Mutating a nanobody against a bacterial response regulator

The target is a response regulator from a Betaproteobacteria bacterium, possibly a single domain of the full protein. Its site is a mostly helical surface with an adjoining loop, where acidic side chains border a hydrophobic patch.

Target sequence: MRVLVIEDNVDLRDYLRLALESQEYEVFTARNGQEALGYLNGHPVDVVLTDLFMPEMDGIETISTVRKQFPSVRVVAMSGRPGVDYLSVARELGVACTLRKPFEIDELLAALKNLQP

Starting nanobody: QVQLQESGGGLVQAGGSLRLSCAASGRTSGTFAMGWFRKAPGKEREFVAAIYLASSRIYYADSVKGRFAFSRDNAKNTVYLQMNSLKPEDTAVYYCVAIRAVDVDPDKPNAYQYWGQGTQVTVSS

Predicted structure:
């Protein structure tokens, strides 16, 4: 299963890549939604894992665009900040799974396992 | 599920050095970050240093930059805190901390799921 991780924080991006690669996923990374959409235009991806808090591009806008332009790509959304419930908005956009930070890595791995054919 | 065991604390004169060790055991795969906090009597827990294990980036509190050095030994699941030029203000119980949860705030104590028992560091004038 091919996973595109969208995360602007290098520490979290590297962590997610290594954790998923250790589970034999084929992993690609992007620093923001614009870079991710560029990648999706040229490469097949099964799942997008995206953080909703990215300074250059709204994570909600990224999900909306992926759902519209790449409807076969499933989305897993992550959010860490209290206040506005961005995960509820992401669920209304039809993401396959939502994860509220902090979450155990095993929760992400279980979510991805449930998305495998 | 992660167990953390600190060692290396003790009594030292001002200007002296100590090296703290923290050995991690149990379910350590997938650990996001490890670090050190300290608590002095009458004060809140204070961030000292942390490492993101995947990127190897290290963060220090301003109060210890240039004096403390964080390192790790992956083969032993162990992190170290080399503390140099110690001051009486560094007197505290030092706690090793770890997080397996996905989070990005390494200087906040509520980000960390696992805490060691603590090791006392006392710096005499």
């Amino acid at each position: 299963m091919r996973v595109l991780v969208i995360e602007d924080n290098v520490d979290l991006r590297d962590y997610l890549r290594l954790a998923l690669e250790s589970q034999e996923y084929e992993v690609f990374t992007a620093r923001n939604g614009q870079e991710a959409l560029g990648y999706l235009n040229g490469h097949p991806v099964d799942v997008v894992l995206t953080d909703l808090f990215m300074p250059e591009m709204d994570g909600i806008e990224t999900i909306s665009t992926v759902r519209k332009q790449f409807p076969s790509v499933r989305v897993v959304a992550m959010s860490g900040r209290p206040g506005v419930d961005y995960l509820s908005v992401a669920r209304e956009l039809g993401v396959a799974c939502t994860l509220r930070k902090p979450f155990e890595i095993d929760e992400l791995l279980a979510a991805l396992k449930n998305l495998q054919p | 599920q992660v167990q953390l065991q600190e060692s290396g604390g003790g009594l030292v004169q001002a200007g002296g050095s100590l090296r703290l060790s923290c050995a991690a055991s149990g379910r350590t795969s997938g650990t996001f970050a490890m670090g050190w906090f300290r608590k002095a009597p009458g004060k809140e827990r204070e961030f000292v240093a942390a490492i993101y294990l995947a990127s190897s980036r290290i963060y220090y509190a301003d109060s210890v930059k240039g004096r403390f050095a964080f390192s790790r030994d992956n083969a032993k699941n162990t992190v170290y805190l080399q503390m140099n030029s110690l001051k009486p203000e560094d007197t505290a119980v030092y706690y090793c901390v770890a997080i397996r949860a996905v989070d990005v705030d390494p200087d906040k104590p509520n980000a960390y799921q696992y805490w060691g028992q603590g090791t006392q560091v006392t710096v005499s004038s």

Numbering runs sequentially along each chain, with no antibody scheme. All structures and effects here are model predictions, untested at the bench.

At the start, the binder's CDR1 meets target L12, Y15 and D106, CDR2 gathers around target D11, and CDR3 lies along target F103 and E104. Each variant is compared with the baseline, the best design up to that point.

1. S55->A with V102->T gives a large predicted loss. Binder S55 in CDR2 hydrogen-bonds to target D11, while V102 in CDR3 rests against target L12 and F103 and forms a backbone hydrogen bond with F103. Alanine removes a hydroxyl and threonine adds one in a hydrophobic spot. Either could hurt, but the variant has no reliable docked position to inspect.

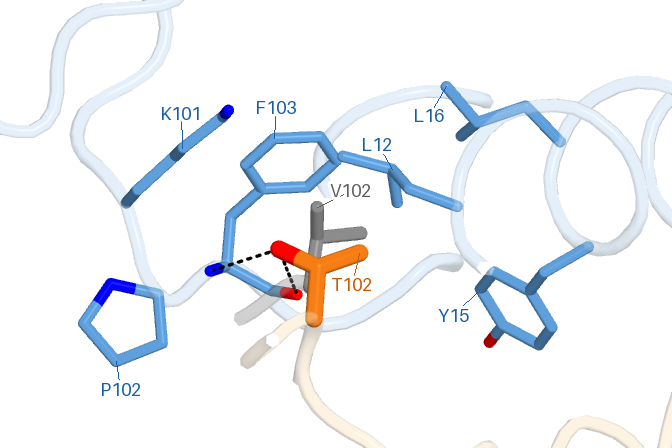
V102->T near target L12, Y15 and F103, with the old side chain gray, the new one orange and target residues blue. Only one of the repeated predictions is pictured each time, with dashes for its possible hydrogen bonds; the text goes by what most predictions agree on, which may be fewer bonds.

2. S55->H with V102->I is strongly disfavored by the calculation, and the binding mode becomes uncertain. Both side chains grow, so crowding at target D11 or F103 is possible, though neither mutation can be blamed individually.

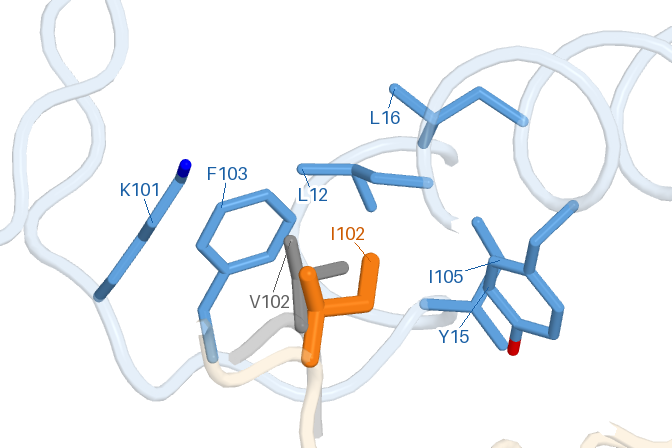
V102->I beside target L12, Y15 and F103.

3. R57->K makes the nanobody much less likely to bind, by the model. Binder R57 in CDR2 touches target V10 and forms a salt bridge with D11. Lysine keeps the charge, yet the complex is no longer placed with confidence, which suggests that charge alone cannot substitute for arginine's broad, flat tip here.

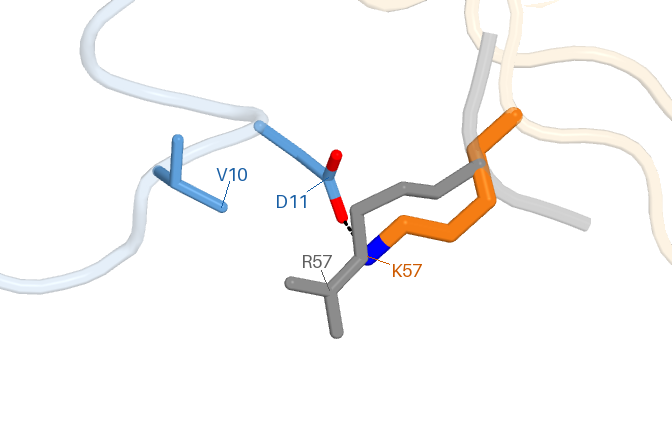
R57->K next to target V10 and D11.

4. With F32->D and S55->M, the modelled interface deteriorates sharply, leaving no dependable arrangement. Binder F32 in CDR1 lies against target L12 and Y15, an unpromising place for a carboxylate, and methionine cannot reproduce the serine's hydrogen bond to target D11. Both may contribute.

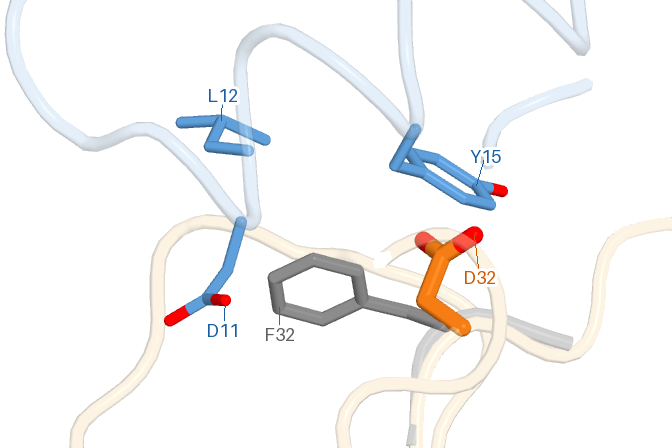
F32->D near target D11, L12 and Y15, with the variant overlaid on the earlier design's pose.

5. S55->D alone produces a large predicted loss, with no trustworthy docking. A hydrogen-bond donor to target D11 becomes a negative charge facing it, with target D14 also nearby, so repulsion is a plausible cause.

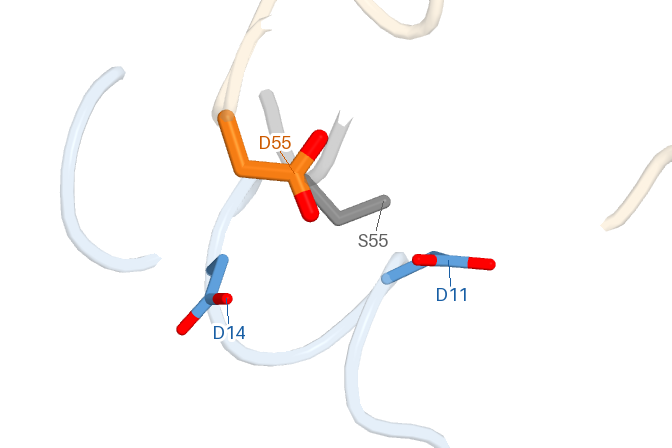
S55->D beside target D11 and D14.

6. F32->Y is favored by the calculation and becomes the baseline. Tyrosine keeps the ring against target L12 and Y15, while binder R57 loses its touch on target V10. No new hydrogen bond appears, so the contacts do not explain the gain.

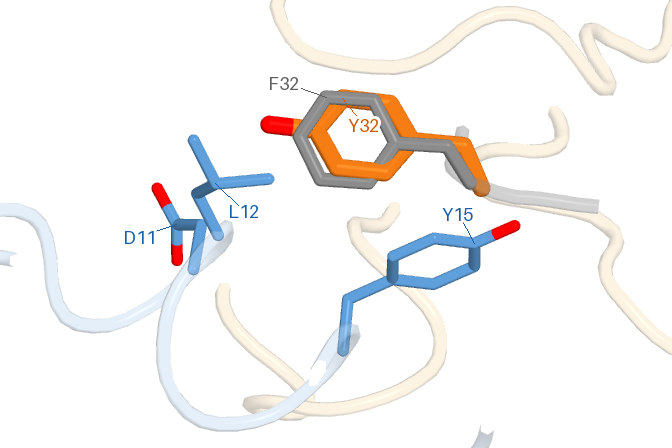
F32->Y against target D11, L12 and Y15.

7. Y52->R with S55->N is heavily disfavored in the model, which cannot settle on a placement. Both binder CDR2 residues originally contact target D11. Arginine and asparagine can each pair with a carboxylate in principle, so the trouble may be geometric.

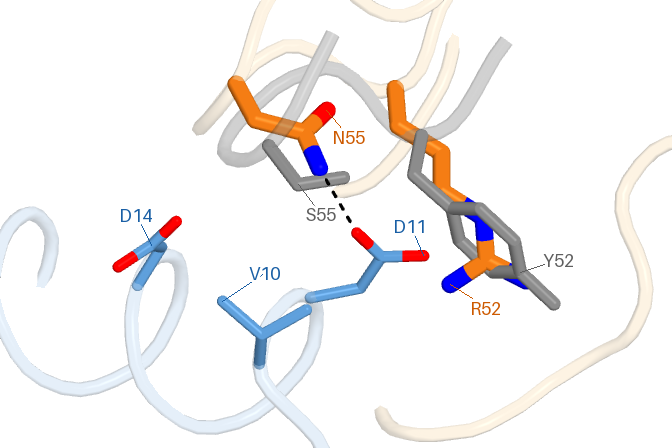
Y52->R and S55->N around target V10, D11 and D14.

8. Y32->L with V102->D leaves the binder far less likely to bind, by the model, and without a credible orientation. Both original residues cover target L12 and Y15, and V102 also meets target F103. Removing a ring while pushing a charge into that hydrophobic patch probably costs too much.

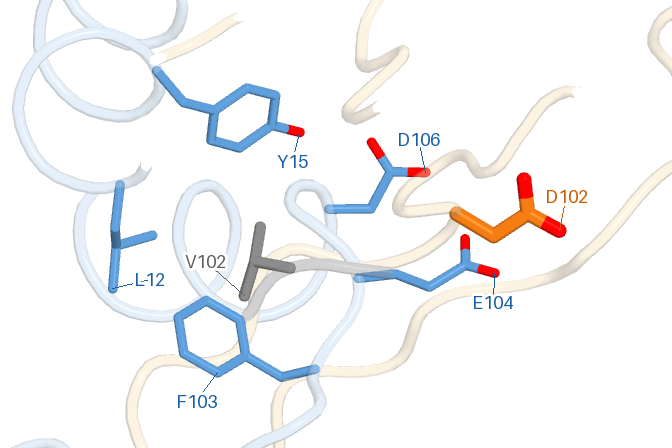
V102->D near target L12, Y15 and F103, with the variant superimposed on the earlier design's pose.

9. R57->E with V104->H brings a large predicted loss. Glutamate gives up the salt bridge and only grazes target D11, whereas histidine in CDR3 keeps the valine's contact with target P102. Binder D103 also leaves target L12, and binder Q113 loses its hydrogen bond to target E104. Charge reversal is the likelier culprit, but it is not isolated.

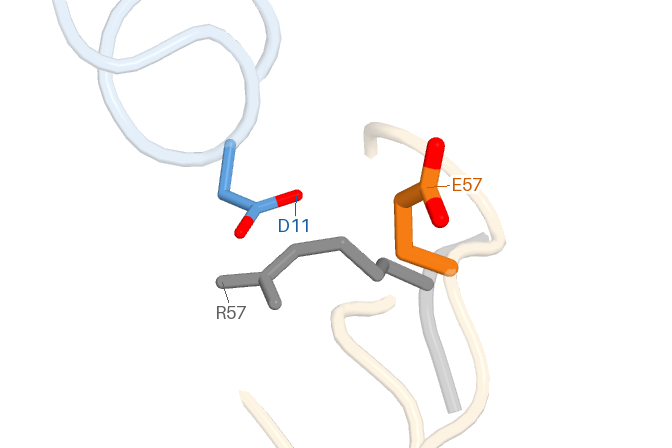
R57->E opposite target D11.

10. With A101->L and P106->I, the modelled interface improves, and both mutations are carried forward. Binder A101 in CDR3 only brushes the target loop, but leucine settles against target P102 and F103. Binder position 106 has no consistent target contact before or after. R57 regains target V10, while Q113 loses its bond to target E104. Added hydrophobic contact is the visible explanation, though isoleucine could act through loop shape.

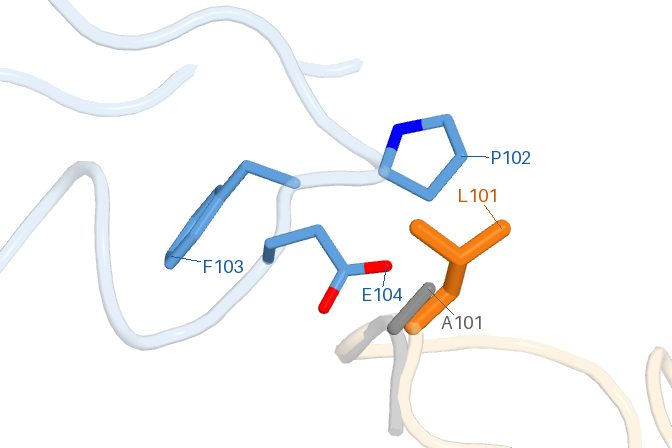
A101->L alongside target P102, F103 and E104.

11. Y32->V with R57->A leaves the prediction essentially unchanged, so the baseline stays. Valine keeps target Y15 but loses L12, as does binder V102. Alanine gives up target V10 and the salt bridge to D11. The contacts do not explain this tolerance, but evidently neither the ring nor the arginine is indispensable in this background.

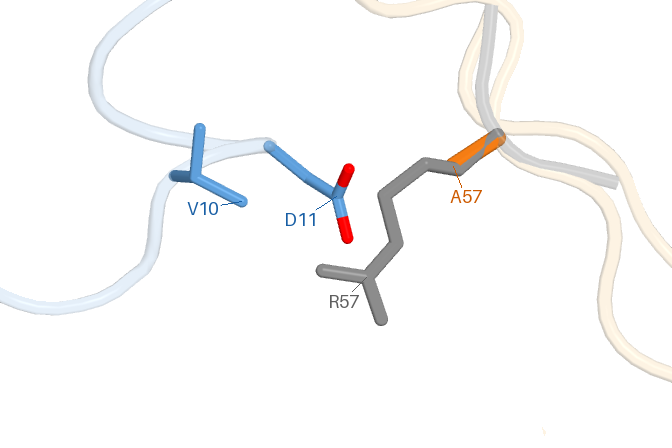
R57->A near target V10 and D11.

12. R27->Y yields neither a predicted gain nor a loss, and is not kept. Binder R27 in CDR1 forms a salt bridge with target D106, which tyrosine scarcely reaches, while binder Q113 recovers its hydrogen bond to target E104. The bridge may be worth little, or the recovered bond may offset it.

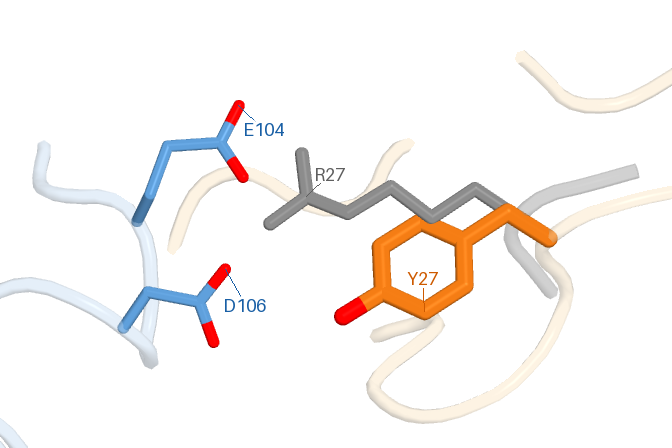
R27->Y near target E104 and D106.

13. Y32->R with V102->A is strongly disfavored by the calculation. Arginine retains target Y15 but not L12. Alanine keeps both the backbone bond and the contact with target F103, but loses L12 and Y15. Binder R100 gains polar links to target Y15 and D106, and Q113 to target E104, yet these apparently cannot make up for the thinner hydrophobic cover.

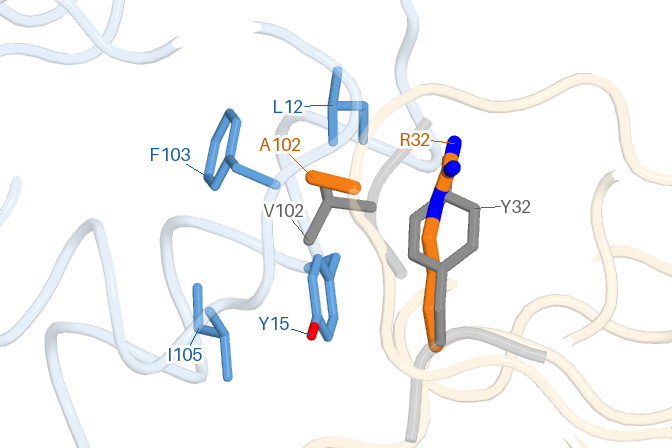
Y32->R and V102->A around target L12, Y15 and F103.

14. G30->Y gives a predicted gain and joins the baseline. Binder G30 in CDR1 offers only a backbone hydrogen bond to target Y15. Tyrosine preserves it, lays its ring among target Y15, A19, I105 and L109, and hydrogen-bonds to target S22 and Q23. Binder Q113 also regains target E104. A ring with a polar tip seems well matched to this hydrophobic surface and its polar rim.

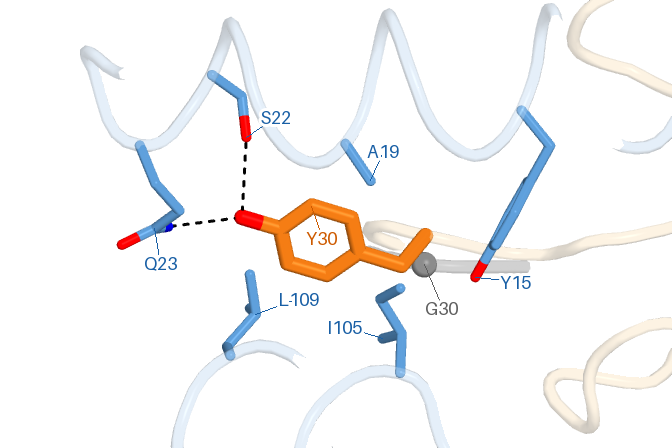
G30->Y among target Y15, A19, S22, Q23, I105 and L109.

15. After Y30->E with R57->K, the modelled interface deteriorates markedly. Glutamate keeps the backbone bond to target Y15 and contact with I105, but loses the rest of the tyrosine's interactions. Lysine touches target D11 without a salt bridge and no longer reaches V10. Both likely contribute, since lysine was also disfavored alone.

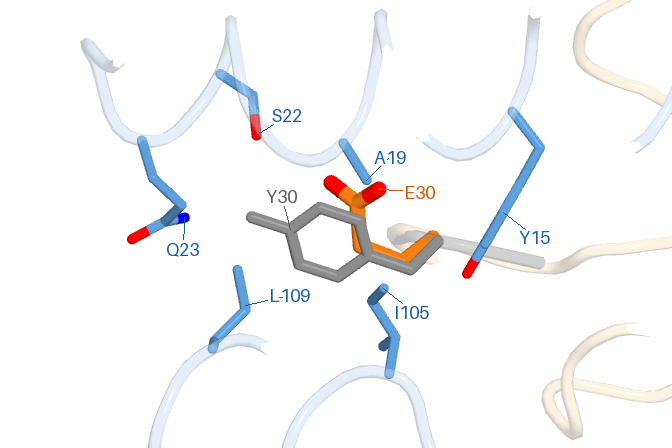
Y30->E facing target Y15, A19, S22, Q23 and I105.

16. Y32->W with A54->L makes the nanobody more likely to bind, by the model, and both are kept. Tryptophan extends across target D11 as well as L12 and Y15. Leucine in CDR2 keeps target Y15 and trades D14 for L18 and A19. Binder R57 adds a salt bridge to target D14 and Y59 gains a hydrogen bond to D11, while S55 lets go of both aspartates. Fuller coverage of the helix probably helps, though the credit cannot be divided.

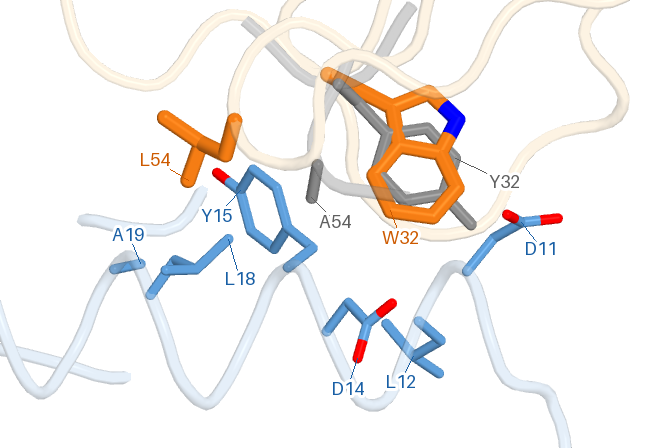
Y32->W and A54->L along target D11, L12, D14, Y15, L18 and A19.

The best design overall is variant 16, carrying G30->Y, F32->W, A54->L, A101->L and P106->I. It shows a large predicted gain over the start, with a confidently modelled interface.

Final sequence: QVQLQESGGGLVQAGGSLRLSCAASGRTSYTWAMGWFRKAPGKEREFVAAIYLLSSRIYYADSVKGRFAFSRDNAKNTVYLQMNSLKPEDTAVYYCVAIRLVDVDIDKPNAYQYWGQGTQVTVSS

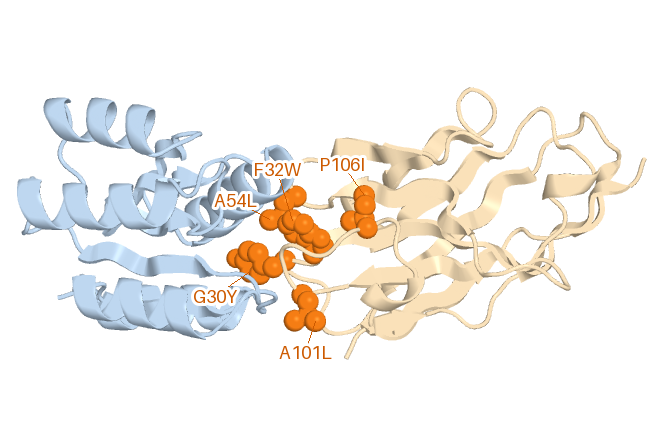
The final complex, with the target pale blue, the binder pale orange and side chains that differ from the start as orange spheres.

Against this target, the predictions favor broad hydrophobic coverage around its Y15. That means tyrosine at binder 30, reaching target S22 and Q23, preferably a large aromatic at 32, and leucine at 54, which was tried only alongside W32. On the target's P102 and F103, they favor binder L101, tried only with I106, and V102 with its backbone hydrogen bond. Every variant replacing V102 is disfavored, although each carries a second mutation.

Around target D11 and D14, the favored arrangement uses binder Y52, R57 and Y59. Serine remains the safest choice at 55, even though its direct contacts eventually disappear. The salt bridges from binder 27 and 57 can each be lost with little predicted change in the variants tried, but lysine is a poor stand-in at 57. The calculations argue against acidic residues facing the target's aspartates, and against charged side chains on its hydrophobic patch.